# Swaps at a nanobody's interface with PilT

The surface this nanobody covers is a mostly helical patch, with adjoining loops, on the twitching motility protein PilT from Salinisphaera.

Target sequence: MIIVDTNVIVAGLITHNPAAPTARLLDAVVSGQVRPLLSAALLDEYRAALLRPKIRKLHGLGEAQIDELLARIVHHAMWREPAASGSSAPDKGDNHLWDMLYAEPAATLVTGDLRLLDTPPFEARVVRVQDYDPDPH

Starting nanobody: QVQLVESGGGLVQAGDSLRLSCAASGRTSSILVLGWFRQAPGKERERVASITVSDGDTDYADSVKGRFTISRDNAKRTLYLQMNTLKPEDTAVYYCAAFQRSRLIYWGQGTQVTVSS

Computed backbone of the complex, before any changes:
């Protein structure tokens, strides 16, 4: 089970290298080869980030194409709406990721954010994309 | 706005079949994914099956794969879940769900399925 942070989705979509770890993970999540955990908060974050003007310039996709991409992720995802854990992430806007890790302790959070990598809650696995194995077995 | 109404739940024996229906009304043209979710007492709501509107691709939770079949009738704006070889572990409230283009999710009110051994 994995949680894919927004910065990984953005990096995967904007890269010109289809062999990049972020691009490969995004492709796997869109195709259903990898089934991420997903919440409304995380989905909202994805959409907001992918539609920022600077990011849109980099991927060149319109709103309808982004919504179809997100629909594919939703289609394959394991949906979770965890209760508040009472734990605080380094950025309060990321508390929903901690809440999901507490609800699913076996999950791995994949992120490029150094603050999340440096301060995982409890024994949670928080890793960079290049350190994630897309075949967890 | 989208309204979703489930029907077809009930009490059945292990090994039985049921077919759930979900009637969709309102602004259904912007729906991208339709799905069935379930929630057992004391558990989180989980996705059971889903279907994409654009190309009809289906996806199933591992616990129901091979036993459940999702389908839709576009003319009737109705989503179905055929549930075969039911087990006590399938006991839950089953919800129809729709994801719209603007990432809005709509839920039905749910229909109870109870499977006794």
């Amino acid at each position: 089970m994995i949680i894919v942070d927004t910065n990984v989705i953005v990096a995967g979509l904007i890269t010109h290298n289809p062999a990049a770890p972020t691009a490969r993970l995004l492709d796997a999540v869109v195709s259903g080869q990898v089934r991420p955990l997903l919440s409304a908060a995380l989905l909202d974050e994805y959409r907001a980030a992918l539609l920022r003007p600077k990011i849109r310039k980099l991927h060149g996709l319109g709103e309808a194409q982004i919504d179809e991409l997100l629909a594919r992720i939703v289609h394959h995802a394991m949906w979770r709406e965890p209760a508040a854990s009472g734990s605080s992430a380094p950025d309060k806007g990321d508390n929903h990721l901690w809440d999901m890790l507490y609800a699913e302790p076996a999950a791995t959070l994949v992120t490029g954010d150094l603050r999340l990598l440096d301060t995982p809650p409890f024994e949670a696995r928080v890793v960079r994309v290049q350190d994630y194995d897309p075949d967890p077995h | 706005q989208v309204q979703l109404v489930e029907s077809g739940g009930g009490l059945v024996q292990a090994g039985d079949s049921l077919r759930l229906s979900c009637a969709a009304s309102g602004r259904t043209s912007s729906i991208l994914v339709l799905g069935w979710f379930r929630q057992a007492p004391g558990k989180e709501r989980e996705r059971v099956a889903s279907i994409t509107v654009s190309d009809g691709d289906t996806d199933y939770a591992d616990s129901v794969k091979g036993r459940f079949t999702i389908s839709r009738d576009n003319a009737k704006r109705t989503l179905y879940l055929q549930m075969n070889t039911l087990k006590p572990e399938d006991t839950a409230v089953y919800y129809c769900a729709a994801f719209q283009r603007s990432r809005l999710i709509y839920w039905g009110q749910g229909t109870q399925v109870t499977v006794s051994s």

All structures here are predicted, and every binding outcome is computed from them rather than measured. Numbering runs sequentially along each chain, not by an antibody scheme. Each candidate makes swaps in the incumbent, the best binder so far, and is compared with it.

## L32→P + T58→V + S102→Y

In CDR1, L32 rests against target D67 and A71. T58 in CDR2 grazes target H75, and S102 in CDR3 grazes target R47 and D67. How would you describe these swaps' impact on binding?

Result: Strongly negative, the prediction says. No reliable pose emerges, and no single swap can be blamed.

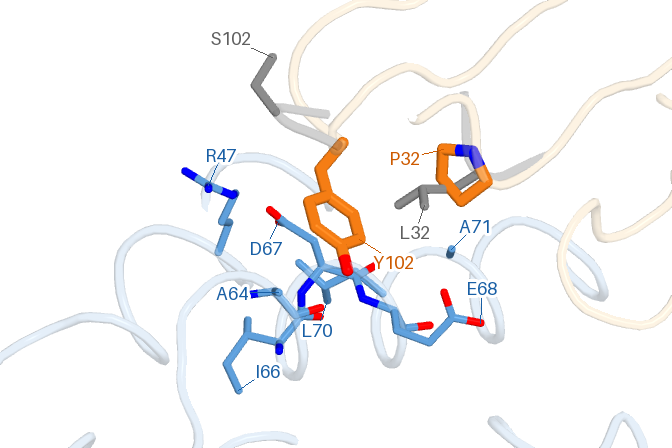
S102→Y and L32→P near target R47, D67 and A71, with old side chains gray, new ones orange and target residues blue. Each close-up shows one of several predicted models, with close polar atoms joined by dashes; the discussion ignores those that don't recur across predictions.

## V33→A + S54→N + F99→G

V33 touches target A71 and H75, S54 hydrogen-bonds to target E68 and R72, and F99 meets target V74. Might these swaps make a weaker binder?

Result: Yes, far weaker in prediction, with no settled pose. Removing nonpolar bulk at two positions may contribute.

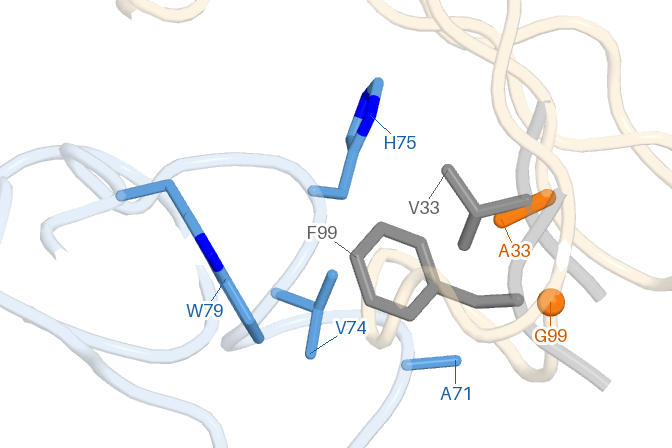
F99→G and V33→A near target A71, V74, H75 and W79.

## D59→W

In CDR2, D59 forms a salt bridge with target R35, lies against target H75 and H76, and hydrogen-bonds to the latter. Verdict on tryptophan?

Result: Predicted to be severely detrimental. No dependable pose remains, plausibly because a bulky, uncharged ring cannot replace aspartate's polar contacts.

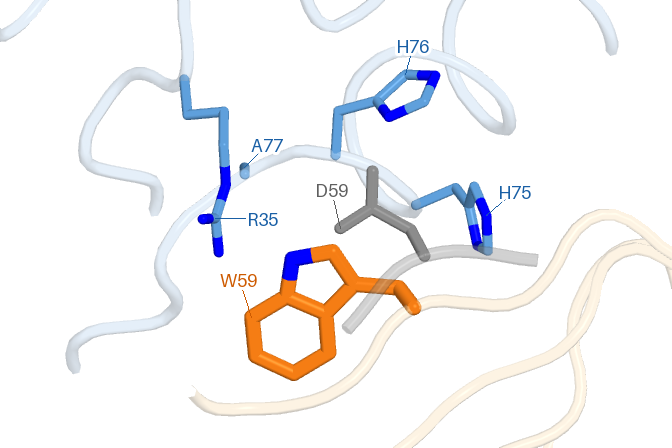
D59→W beside target R35, H75 and H76.

## T52→V

T52 in CDR2 leans on target H75. Is the valine variant going to bind worse?

Result: No, about equally, as modelled. V52 touches target R72 and H75, and valine's similar shape probably explains the tolerance. The starting design remains the incumbent.

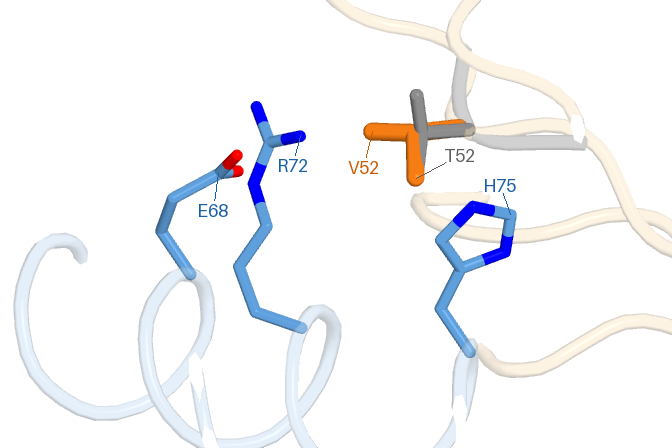
T52→V beside target E68, R72 and H75.

## L32→I + D57→W + F99→V

L32 contacts target D67 and A71, F99 contacts target V74, and D57 hydrogen-bonds to target H75 through backbone and side chain. What is the impact on binding?

Result: Very negative, by prediction, without a credible pose. Losing aspartate's hydrogen bond may matter, but its effect is not isolated.

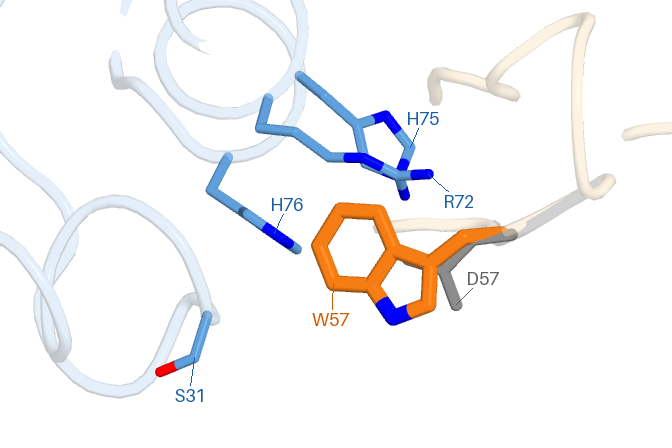
D57→W near target R72, H75 and H76.

## V33→W

V33 in CDR1 sits against target A71 and H75. Could you tell me whether tryptophan weakens binding?

Result: Yes, predicted binding is much weaker. W33 reaches target V74 and hydrogen-bonds to target H75, but binder L32, D59 and F99 lose their packing against target A71, H76 and V74, respectively. The large ring seems to unseat its neighbours.

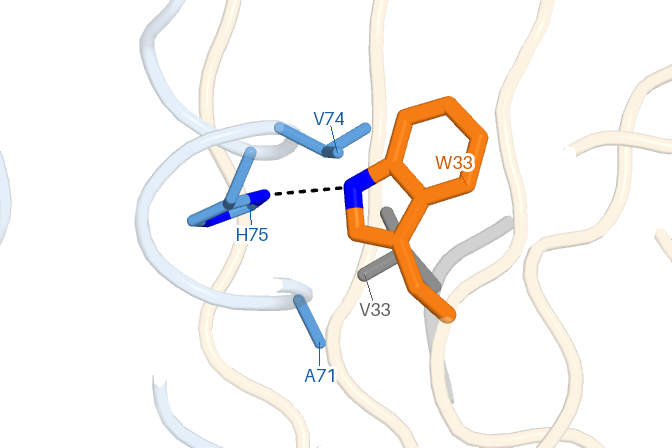
V33→W beside target A71, V74 and H75.

## V33→P

The same valine, against target A71 and H75, now becomes proline. Verdict?

Result: Highly detrimental in the model, which finds no convincing pose. Proline restricts the backbone and removes its amide hydrogen, possibly distorting CDR1.

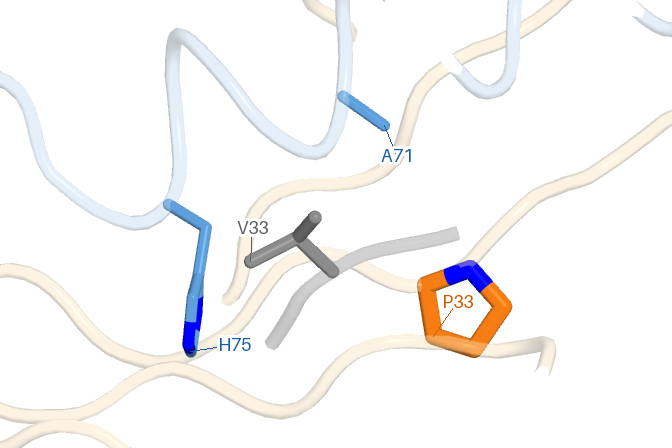
V33→P beside target A71 and H75.

## L32→F + D55→E + D59→E

L32 touches target D67 and A71, while D55 and D59 form salt bridges with target R72 and R35, respectively. Will this candidate bind worse?

Result: Yes, far worse is expected, and its placement is uncertain. Both charges survive, so the longer acids or the larger ring may fit poorly.

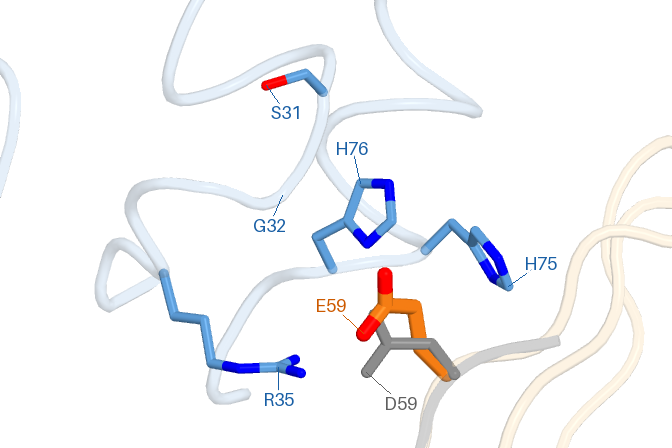
D59→E near target R35, H75 and H76.

## L32→P + V33→P + I51→A

Together, L32 and V33 cover target D67, A71 and H75, while I51 only brushes that histidine. How would you describe the effect?

Result: Sharply negative in prediction, with no trustworthy pose. V33→P is damaging alone and could suffice to explain this.

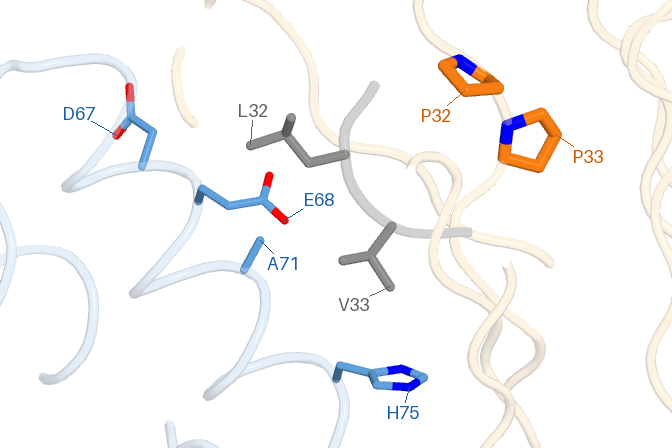
L32→P and V33→P near target D67, A71 and H75.

## R103→H

In CDR3, R103 lies along target L43 and R47 and forms a salt bridge with target D44. Might histidine make this a weaker binder?

Result: Not weaker; predicted stronger, in fact. H103 touches and hydrogen-bonds to target D44. Removing a positive charge near target R47 may outweigh the lost salt bridge. This candidate becomes the incumbent.

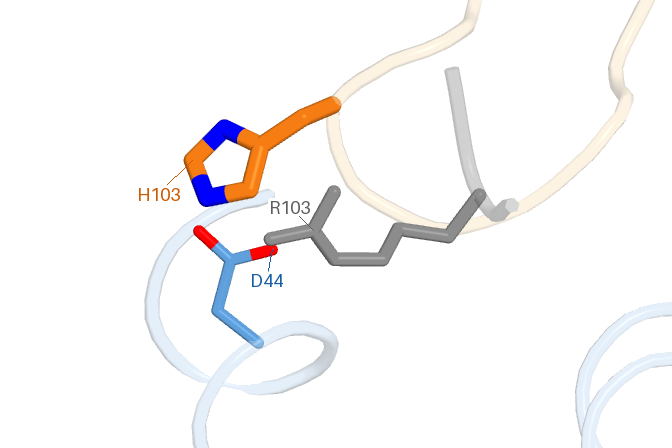
R103→H beside target D44.

## S50→T + S54→N + D55→W

S50 hydrogen-bonds to the backbone and side chain of target H75. S54 bonds to target E68 and R72, and D55 pairs with that arginine. Verdict on these CDR2 swaps?

Result: Heavily detrimental, as computed. T50 keeps its bonds, and N54 and W55 hydrogen-bond to target E68. W55 also lies against target R72, whose lost salt bridge and hydrogen bond may explain the drop, as may binder D57's lost bond to target H75.

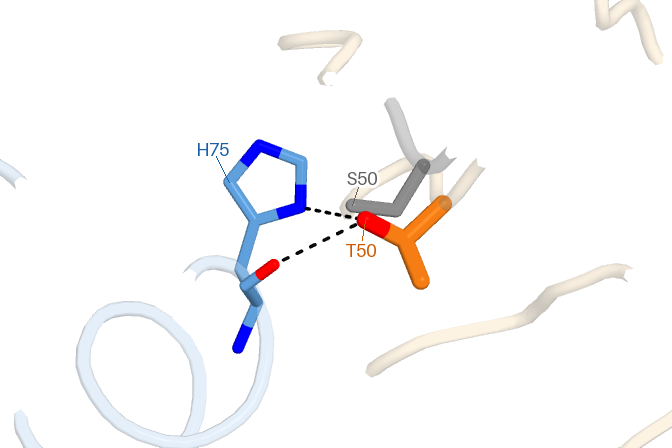
S50→T beside target H75.

## S102→G

In the incumbent, S102 touches target L43 and D44, hydrogen-bonding to the latter. Is the glycine variant going to bind worse?

Result: No, about equally, by prediction. G102's backbone hydrogen-bonds to target D67, perhaps offsetting the lost contacts. The swap is not kept.

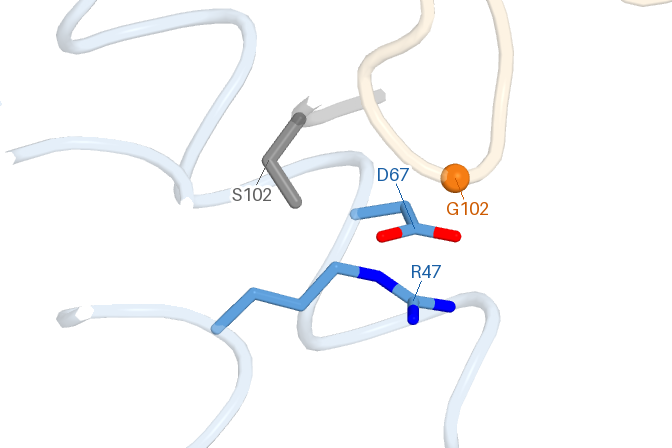
S102→G near target R47 and D67.

## T52→V + S102→G + H103→I

T52 rests on target H75, S102 touches target L43, and both S102 and H103 hydrogen-bond to target D44. What is the impact on binding?

Result: Positive, the prediction says, and all three swaps enter the incumbent. V52 contacts target R72 and H75, G102's backbone bonds to target D67, and I103 nestles against target L43, R47 and L70. The first two swaps are neutral alone, which points to isoleucine's nonpolar packing, though they may assist it.

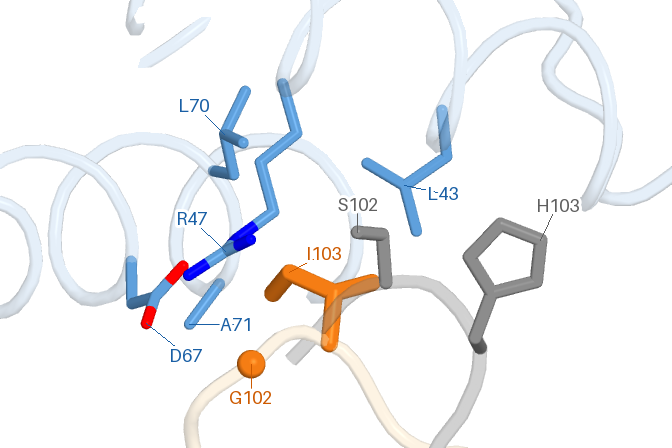
H103→I and S102→G near target L43, R47, D67 and L70.

## I103→R

I103, against target L43, R47 and L70, reverts to the starting arginine. Could you tell me whether this weakens binding?

Result: Yes, a weaker binder is predicted. R103 regains the salt bridge with target D44 but misses target L70, suggesting that nonpolar packing is worth more here. The incumbent keeps I103.

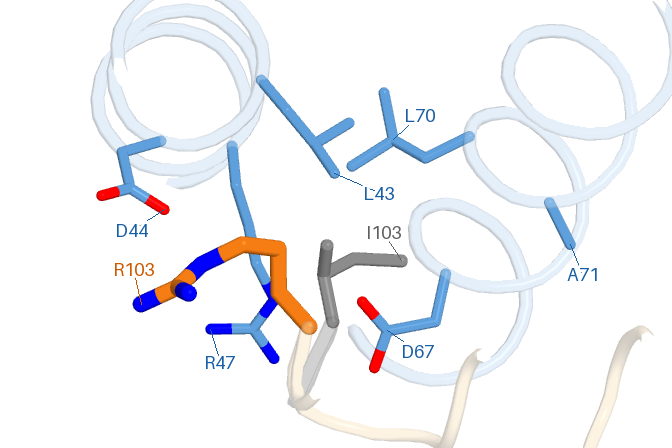
I103→R among target L43, D44, R47 and L70.

## S50→A

S50 hydrogen-bonds to both the backbone and the ring of target H75. Verdict on alanine?

Result: Predicted to be very detrimental. A50 hardly reaches that histidine, and binder E44 and Y60 lose hydrogen bonds to target E81 and R35, respectively. Only a hydroxyl is removed, so it probably anchors the pose.

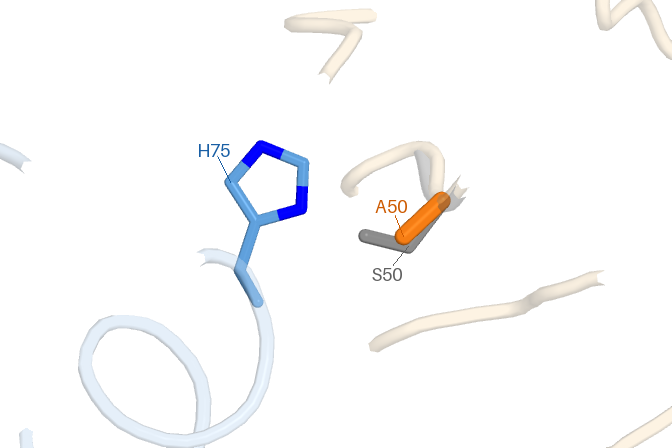
S50→A beside target H75.

## S50→D + D55→G + R101→N

S50 bonds to target H75, D55 pairs with target R72, and R101 lies against target D67. Will this candidate bind worse?

Result: Yes, far worse in the model, with no reliable pose. Burying a charge at position 50 or losing the salt bridge could be responsible.

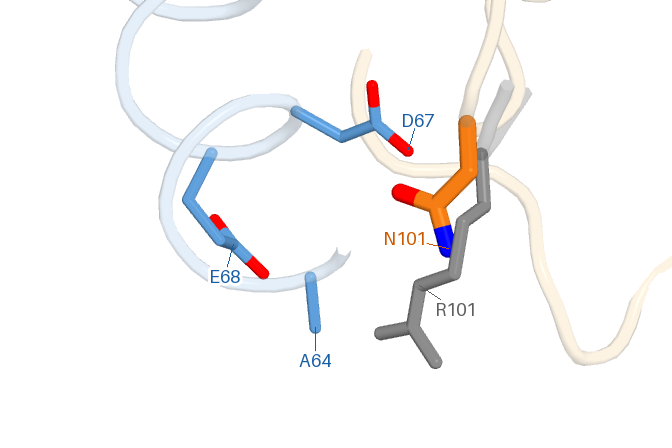
R101→N near target A64, D67 and E68.

## What this target wants from a binder

The best design carries T52→V + S102→G + R103→I. It is predicted to bind far better than the start, with a confidently modelled interface.

Final sequence: QVQLVESGGGLVQAGDSLRLSCAASGRTSSILVLGWFRQAPGKERERVASIVVSDGDTDYADSVKGRFTISRDNAKRTLYLQMNTLKPEDTAVYYCAAFQRGILIYWGQGTQVTVSS

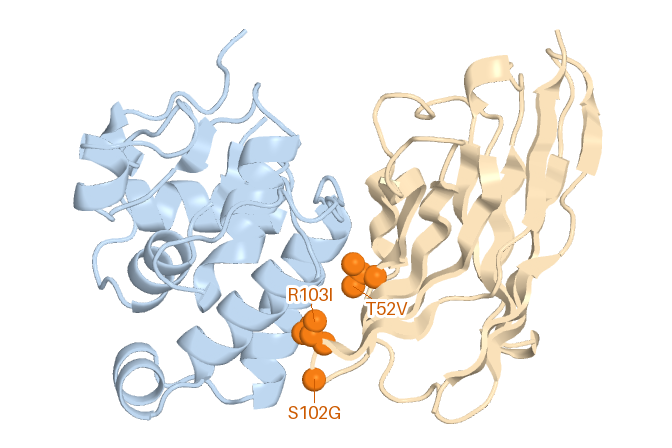
The final complex, with the target pale blue, the binder pale orange and side chains that differ from the start as orange spheres.

The predictions favor compact polar side chains around target H75: a hydroxyl at binder position 50, and aspartate at 59, which reaches target R35 and H76. Single swaps support both. Binder D55 and D57 engage target R72 and H75, while binder L32 and F99 supply packing, but these four are changed only in combinations, so their individual importance is less certain.

At binder position 33, against target A71, the predictions prefer valine to tryptophan or proline. At 103 they favor isoleucine against target L43 and L70, even at the cost of a salt bridge. Valine at 52 and glycine at 102 are tolerated, with no clear benefit alone.

The predictions argue against proline in CDR1, bulky rings at 33 or 59, and removing the hydroxyl at 50.